Engineer: The target is an anti-sigma factor antagonist from Sphingobacteriaceae.

Target sequence: MIEIYKHENYCVLKIGKSEANLELADSLKNAVSATIEKGHIFIIVDFKQVDYVDSTFLAALVSALKEAMKHKGDIAVARLNKHIEHLFRLVRMDKVLMIFPDLPESFTGSFGRNSGGQS

Starting minibinder: MKTAREIFEEFLKEKYDSEEAFEEAMEKYLEEYGDSPVDLYLALAGDPELLAEFFDKLKEAQQ

A model of the two together, with the target as the first chain:
């Protein structure tokens, strides 16, 4: 289950399950599309309750990021545990979207995007 | 050092046995994207199953 709520100048998509896998991939994509349709193009996916992420969910995150970027928005992730953060770095997802340790005060997209800021 | 492009090319080479299939995949995904992971992954967003397989390969290589 993915909860959608507004936080400051961005929307939060909170993953309500401990495993983010193929079962949630469509839910993520649908939640992102619905959020964008309402005019909210800056989105943070909150992993606070998540213990495990598989590759199908990572691919869904990239698809969602592409949709947000088509509407001049962006997607970031927040509150990854240490295992998931390590996985994100292994697959270079840390170069694709921003990773926040906590929900930030504001998020208006990648000011100099993750890959651009690390060159 | 290996760029994101080079890593993905090796993945495609392992995935496809025929030179023709490999070249088609290379053309489809690796035209003008540079060496940035973001550009590669955005190009692959249209084929999420292939991208998931690539992530599995990267994840297992660390184990």
């Amino acid at each position: 289950m993915i909860e959608i709520y507004k936080h400051e100048n961005y929307c939060v998509l909170k993953i309500g399950k401990s495993e983010a896998n193929l079962e949630l991939a469509d839910s993520l994509k649908n939640a992102v599309s619905a959020t964008i349709e309402k005019g909210h193009i800056f989105i943070i996916v909150d992993f606070k309750q998540v213990d495990y992420v598989d590759s199908t969910f990572l691919a869904a995150l990239v698809s969602a990021l592409k949709e947000a970027m088509k509407h001049k928005g962006d997607i970031a992730v927040a509150r990854l545990n240490k295992h998931i953060e390590h996985l994100f770095r292994l697959v270079r997802m840390d170069k694709v979207l921003m990773i926040f340790p906590d929900l930030p005060e504001s998020f208006t997209g990648s000011f100099g995007r993750n890959s651009g800021g690390q060159s | 050092m290996k760029t994101a492009r080079e890593i993905f090319e090796e993945f495609l080479k392992e995935k496809y046995d025929s030179e023709e299939a490999f070249e088609e995949a290379m053309e489809k995904y690796l035209e003008e994207y540079g060496d940035s992971p973001v550009d590669l992954y955005l190009a692959l967003a249209g084929d999420p199953e292939l991208l998931a397989e690539f992530f599995d390969k990267l994840k297992e290589a660390q184990q």

Analyst: Every structure and outcome here is a computed prediction, not an experimental measurement.

Engineer: The first design is I7W/A45I. Binder Ile7 only grazes target Arg92, while Ala45 sits against target Val62 and Lys66, with a backbone hydrogen bond to Ser63. What happens?

Analyst: It ranks far worse, and the model cannot place the binder with confidence. Isoleucine may be too bulky where alanine nestles against the target helix, but the tryptophan could also be responsible.

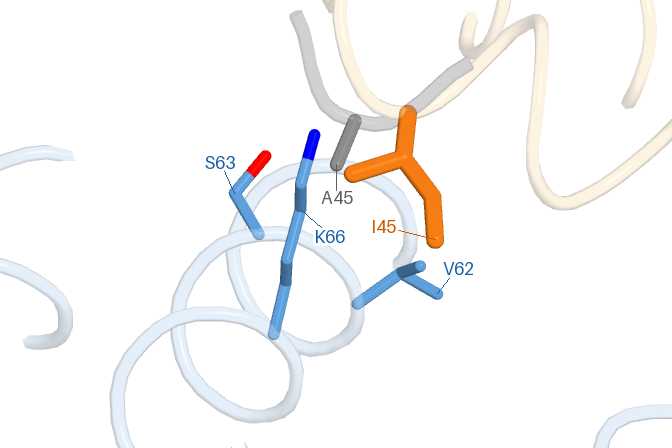
A45I beside target Val62, Ser63 and Lys66, with the old side chain gray, the new one orange and target residues blue. In every panel, a dashed line is a polar contact in that particular model; the text goes by what most predictions agree on, which may be fewer bonds.

Engineer: What about I7W/F55Y on the starting design? Binder Phe55 lies among target Leu58, Ala59, Val62, Val91 and Met93.

Analyst: Predicted binding is greatly reduced, again without a reliable pose. Burying a hydroxyl in that nonpolar pocket could be costly, though both designs share I7W, so the cause stays open.

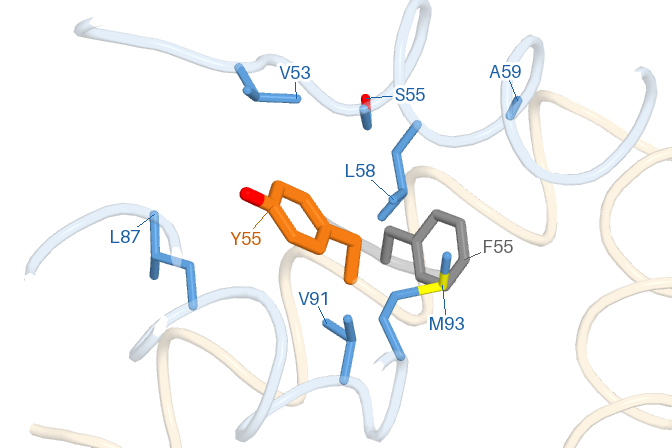
F55Y amid target residues including Leu58, Ala59, Val91 and Met93.

Engineer: Next is Q62Y alone. Binder Gln62, in helix 4, rests on target Leu90.

Analyst: This ranks better and becomes the best design so far. Tyrosine keeps Leu90 and reaches target Arg92, while binder Tyr41 picks up target Met93. The ring probably offers a broader surface to both the leucine and the long arginine side chain.

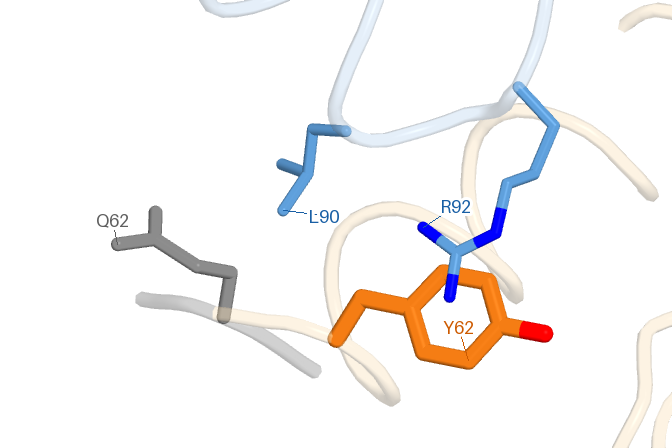
Q62Y with target Leu90 and Arg92, the old binder overlaid on the new pose.

Engineer: On top of that comes A4L/D17G/S18T. Binder Ala4 is in helix 1, Asp17 and Ser18 are in a loop, and none makes lasting contact with the target.

Analyst: The design is more likely to bind, by the model, so all three mutations carry forward. The new residues also stay off the target, leaving the gain unexplained by contacts. An effect on the binder's own fold is possible.

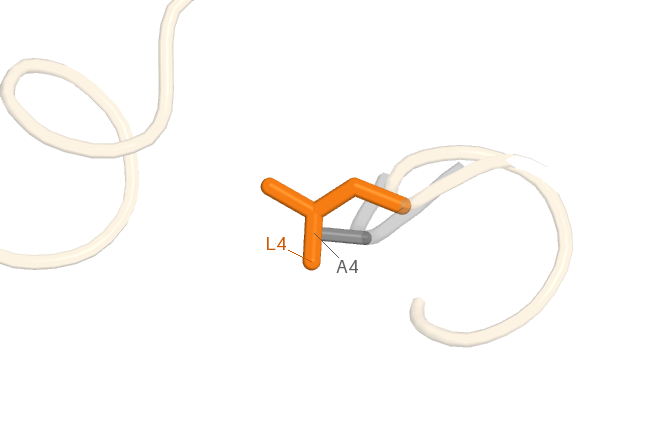
A4L, with no target residue near enough to draw.

Engineer: And L42I? Binder Leu42, in helix 3, leans on target Leu65, Lys66 and Met69, and has a backbone hydrogen bond to Lys66.

Analyst: Predicted binding is essentially unchanged, and leucine stays. Isoleucine touches the same residues without the hydrogen bond, which suggests that either nonpolar shape can cover this patch.

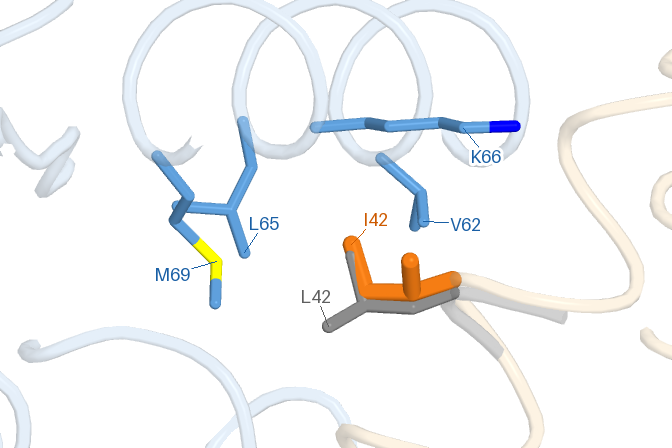
L42I facing target Val62, Leu65, Lys66 and Met69.

Engineer: How does Y62N fare, replacing the binder tyrosine that lies against target Leu90 and Arg92?

Analyst: It is predicted to weaken binding, so tyrosine remains. Asparagine hydrogen-bonds to the Leu90 backbone but gives up the ring's packing, and binder Pro37 loses target Arg92. The polar contact apparently cannot make up for the lost surface.

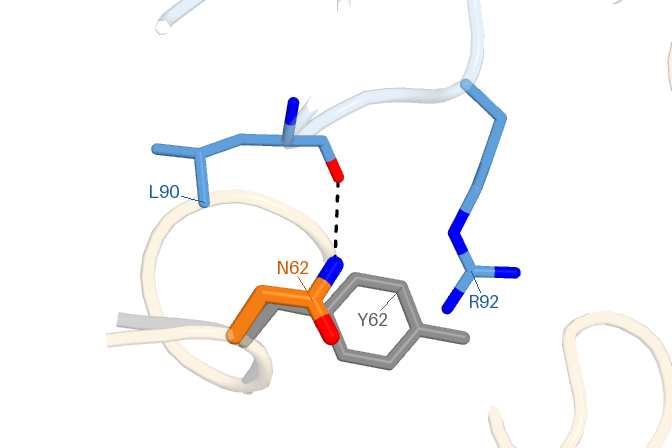
Y62N next to target Leu90 and Arg92.

Engineer: Now L40A/Y41L. Binder Leu40 has no persistent target contact. Tyr41 touches target Val62, Met93 and Val96 and hydrogen-bonds to the backbone of Val91.

Analyst: The pair ranks worse and is dropped. Leu41 retains only Val96, and neighboring helix 3 contacts rearrange. Leucine has neither tyrosine's reach nor its hydroxyl, which is the likely cost, although L40A might also loosen the binder's fold.

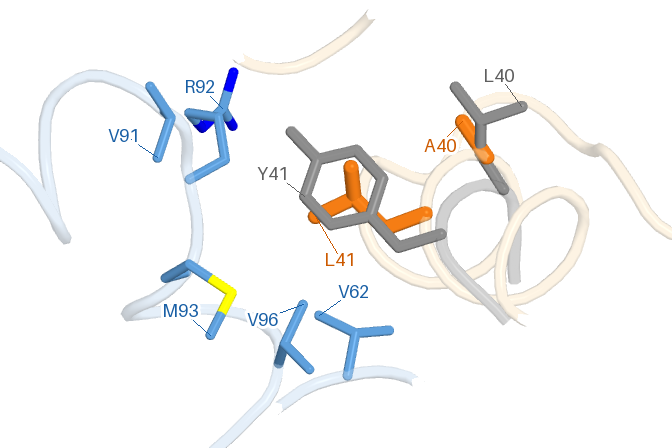
L40A/Y41L near target Val62, Val91, Met93 and Val96.

Engineer: Take L4A/Y41L/Y62L. Binder Leu4 sits off the target, Tyr41 spans the patch around target Val91, and Tyr62 covers target Leu90 and Arg92.

Analyst: By the model, it is far less likely to bind, and no dependable pose emerges. Removing both tyrosines plausibly strips away too much interface, but their effects cannot be separated from that of L4A.

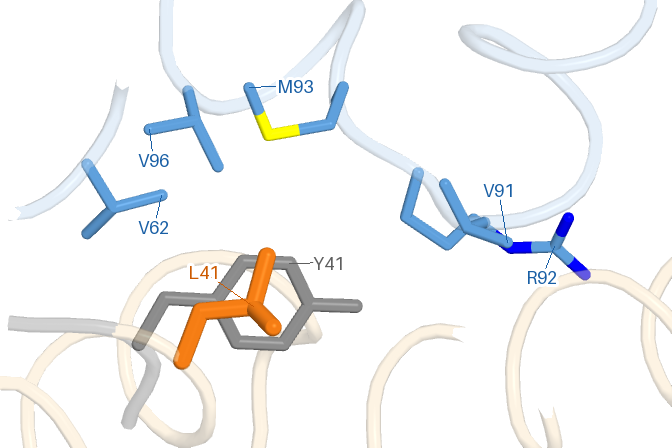
Y41L with target Val62, Val91, Met93 and Val96, the variant overlaid on the earlier design's pose.

Engineer: What of L42T/K59L/Y62F? Binder Leu42 covers target Leu65, Lys66 and Met69; Lys59 touches target Leu87 and hydrogen-bonds to Ser55; Tyr62 meets target Leu90 and Arg92.

Analyst: Predicted binding is reduced, and none is kept. Thr42 holds only target Lys66, Leu59 trades its partners for Val91, and Phe62 keeps Leu90 without Arg92. Threonine may be too small and polar for its patch, and the tyrosine hydroxyl may matter, but neither idea is tested alone.

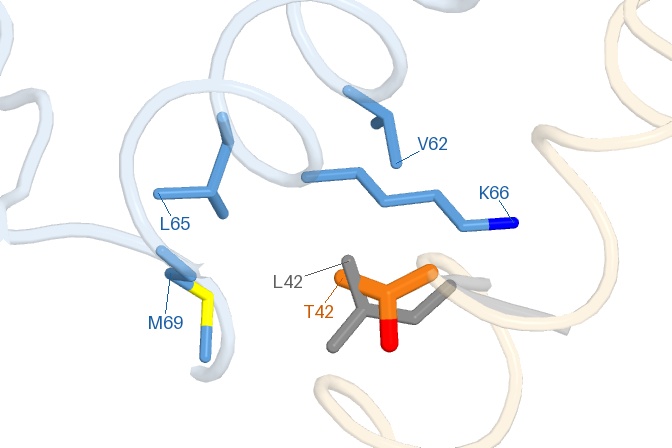
L42T opposite target Val62, Leu65, Lys66 and Met69.

Engineer: Then G46D/L58V. Binder Gly46, in a loop, just brushes target Lys66, and binder Leu58 rests on target Val91.

Analyst: Predicted binding is improved, making this the best design so far. Asp46 forms a salt bridge with Lys66, and Val58 still meets Val91. Binder Ala45 gains packing against Lys66 and binder Lys59 against Val91, while Leu42 loses its backbone hydrogen bond. Charge pairing is an appealing explanation, though the smaller valine may also let helix 4 settle closer.

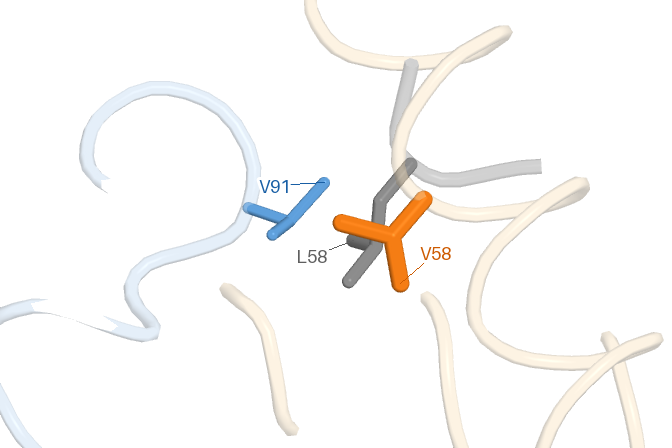
L58V against target Val91.

Engineer: From there, P37Y/L40A/L42I. Binder Pro37 contacts target Arg92 and Lys95, Leu40 has no regular partner, and Leu42 touches target Lys66 and Met69.

Analyst: That ranks much worse. Tyr37 finds no stable contact, Ile42 holds only Lys66, and binder Ala45, Ala52 and Lys59 each lose some packing. Since L42I alone was neutral earlier, suspicion falls on losing the compact proline or Leu40.

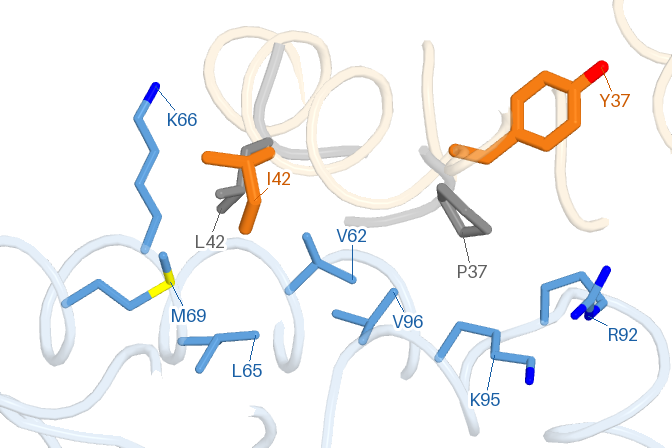
P37Y and L42I with target Lys66, Met69, Arg92 and Lys95.

Engineer: Consider P37Y/V38P/Y41L. Binder Pro37 adjoins target Arg92 and Lys95, Val38 sits on target Val96, and Tyr41 has its nonpolar patch and its bond to target Val91.

Analyst: The model predicts much weaker binding. Tyr37 touches Arg92 and takes over the hydrogen bond to the Val91 backbone, Pro38 shifts to Lys95, and Leu41 keeps just Val96. Binder Phe55 also loses target Met93. Supplying the bond from elsewhere seems insufficient when the surrounding packing is disturbed.

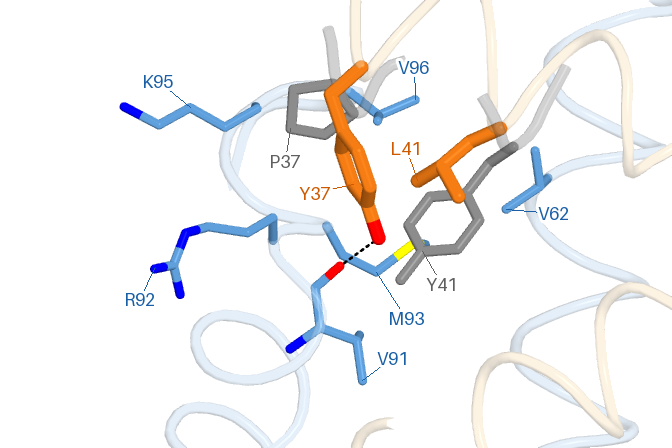
P37Y and Y41L near target Val91, Arg92, Lys95 and Val96.

Engineer: And V38P/L42I, where binder Val38 touches target Val96 and Leu42 touches target Lys66 and Met69?

Analyst: It ranks below the best design so far. Those contacts all survive, Pro38 adds target Lys95, and Ile42 hydrogen-bonds through the backbone to Lys66, so the contacts don't explain the drop. A second proline right after Pro37 may strain helix 3.

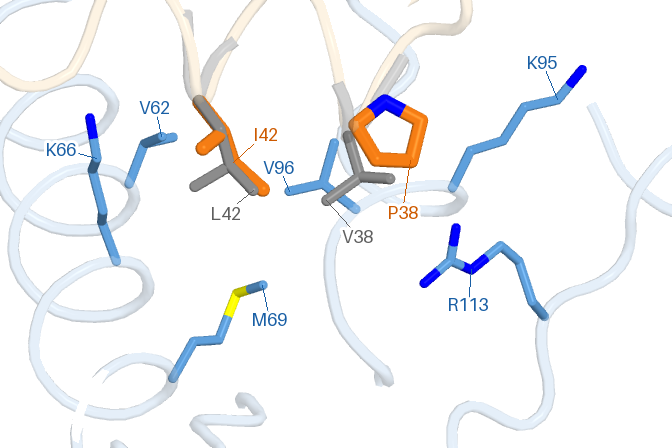
V38P/L42I alongside target Lys66, Met69, Lys95 and Val96.

Engineer: Next, L42I/A52V/Y62L. Binder Leu42 lies on target Lys66 and Met69, Ala52 on target Ser55 and Thr56, and Tyr62 on target Leu90 and Arg92.

Analyst: Predicted binding falls sharply. Ile42 adds target Leu65, but Val52 loses Thr56 and Leu62 loses Arg92. Binder Ala45 also parts from target Val62, and binder Phe55 from target Ser55. Valine may wedge open a close fit, compounding the loss of the ring.

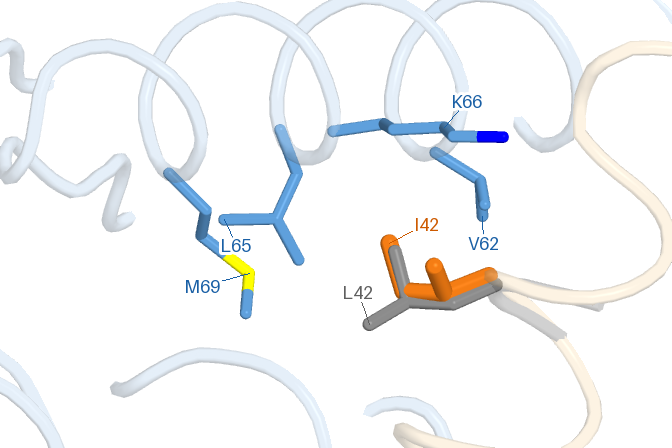
L42I beside target Val62, Leu65, Lys66 and Met69.

Engineer: What does D56H/V58Y do? Binder Asp56 hydrogen-bonds to target Ser55, and Val58 contacts target Val91.

Analyst: This design is less likely to bind, by the model. His56 only skims Ser55, while Tyr58 covers target Leu90 as well as Val91. Binder helix 1 gains contacts around target Val91 and Arg92, but binder Pro37, Ala45 and Ala52 lose some of theirs. The larger ring may tilt the binder, and the missing hydrogen bond could add to the cost.

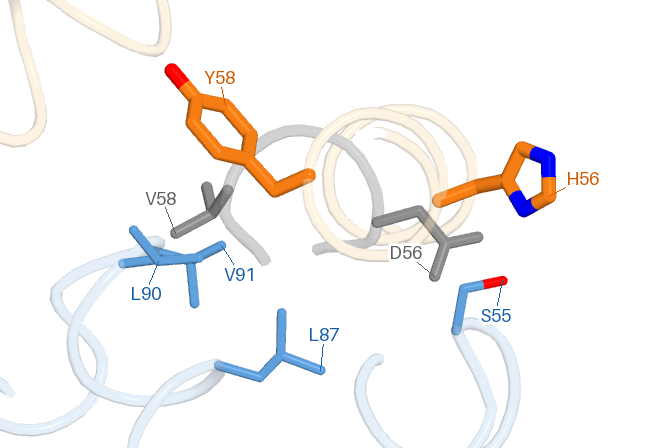
D56H/V58Y with target Ser55, Leu87, Leu90 and Val91, the old binder overlaid on the new pose.

Engineer: How about M1E/V38M/L51K? Binder Met1 hardly reaches target Arg92, Val38 meets target Val96, and Leu51 sits against target Ala59 and Val62.

Analyst: It ranks far worse, with no trustworthy placement on the target. Putting a charged lysine against nonpolar residues is the most plausible cause, though the other mutations may contribute.

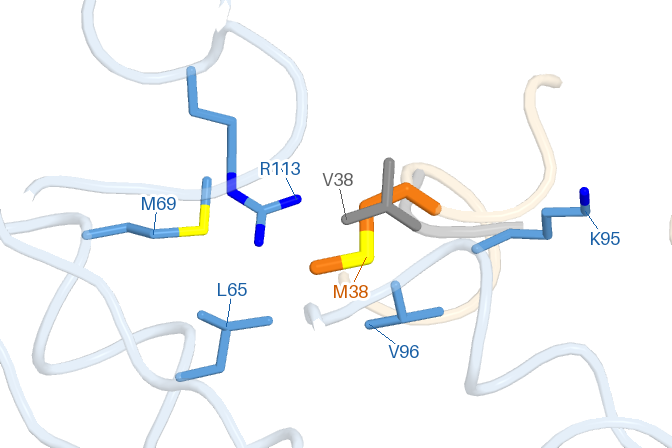
V38M near target Met69, Lys95 and Val96, the variant overlaid on the earlier design's pose.

Engineer: Now Y41L/Y62L. Binder Tyr41 engages target Val62, Met93, Val96 and the Val91 backbone, and Tyr62 engages target Leu90 and Arg92.

Analyst: Together they are predicted to weaken binding greatly. Leu41 keeps only Val96 and Leu62 only Leu90, while binder Val38, Leu42 and Ala45 lose their usual packing partners, in whole or in part. Leu4 is retained this time, so losing both tyrosines is enough for a large drop. Leucine probably cannot span either site.

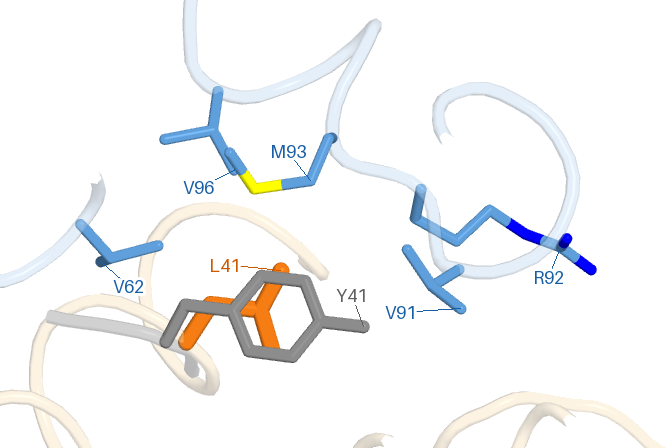
Y41L among target Val62, Val91, Met93 and Val96.

Engineer: And F55H alone? Binder Phe55 is surrounded by target Ser55, Leu58, Ala59, Val62, Val91 and Met93.

Analyst: By the model, it is much less likely to bind. Histidine keeps target Leu58, Ala59 and Met93 but loses Ser55, Val62 and Val91. Its smaller, polar ring probably underfills a largely nonpolar pocket, and here a single mutation accounts for the result.

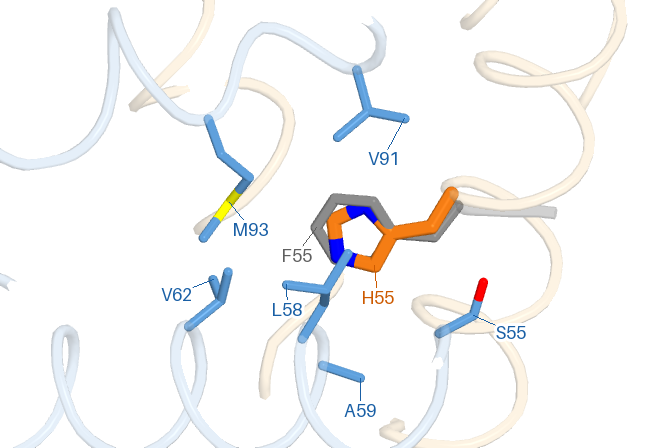
F55H within target Ser55, Leu58, Ala59, Val62, Val91 and Met93.

Engineer: Which design is best overall?

Analyst: The one carrying A4L/D17G/S18T/G46D/L58V/Q62Y. It ranks far better than the start, and its interface is predicted with confidence.

Final sequence: MKTLREIFEEFLKEKYGTEEAFEEAMEKYLEEYGDSPVDLYLALADDPELLAEFFDKVKEAYQ

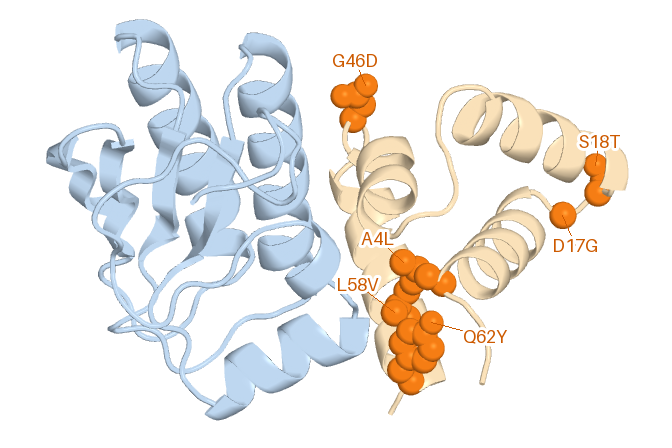
The final complex, with the target pale blue, the binder pale orange and side chains that differ from the start as orange spheres.

Engineer: So what does this target want from a binder?

Analyst: The predictions favor a nonpolar interface carried by binder helices 3 and 4. The clearest preferences are phenylalanine at binder position 55, filling the pocket around target Leu58, Val62, Val91 and Met93, and tyrosine at 62, covering target Leu90 and Arg92. Binder position 42 accepts leucine or isoleucine against target Lys66 and Met69.

Other preferences rest on combined mutations and are less certain. Tyrosine at binder position 41 supplies both packing and a hydrogen bond to the target's Val91 backbone. On the binder, the predictions also favor keeping Pro37 and Val38 compact, Ala45 and Ala52 small, and Leu51 nonpolar. At the edges, binder Asp56 bonds to target Ser55, and Asp46, introduced along with Val58, pairs with target Lys66.

They weigh against polar or charged groups on the nonpolar patch, leucines in place of the tyrosines, a second proline at binder position 38, and extra bulk where the helices fit closely.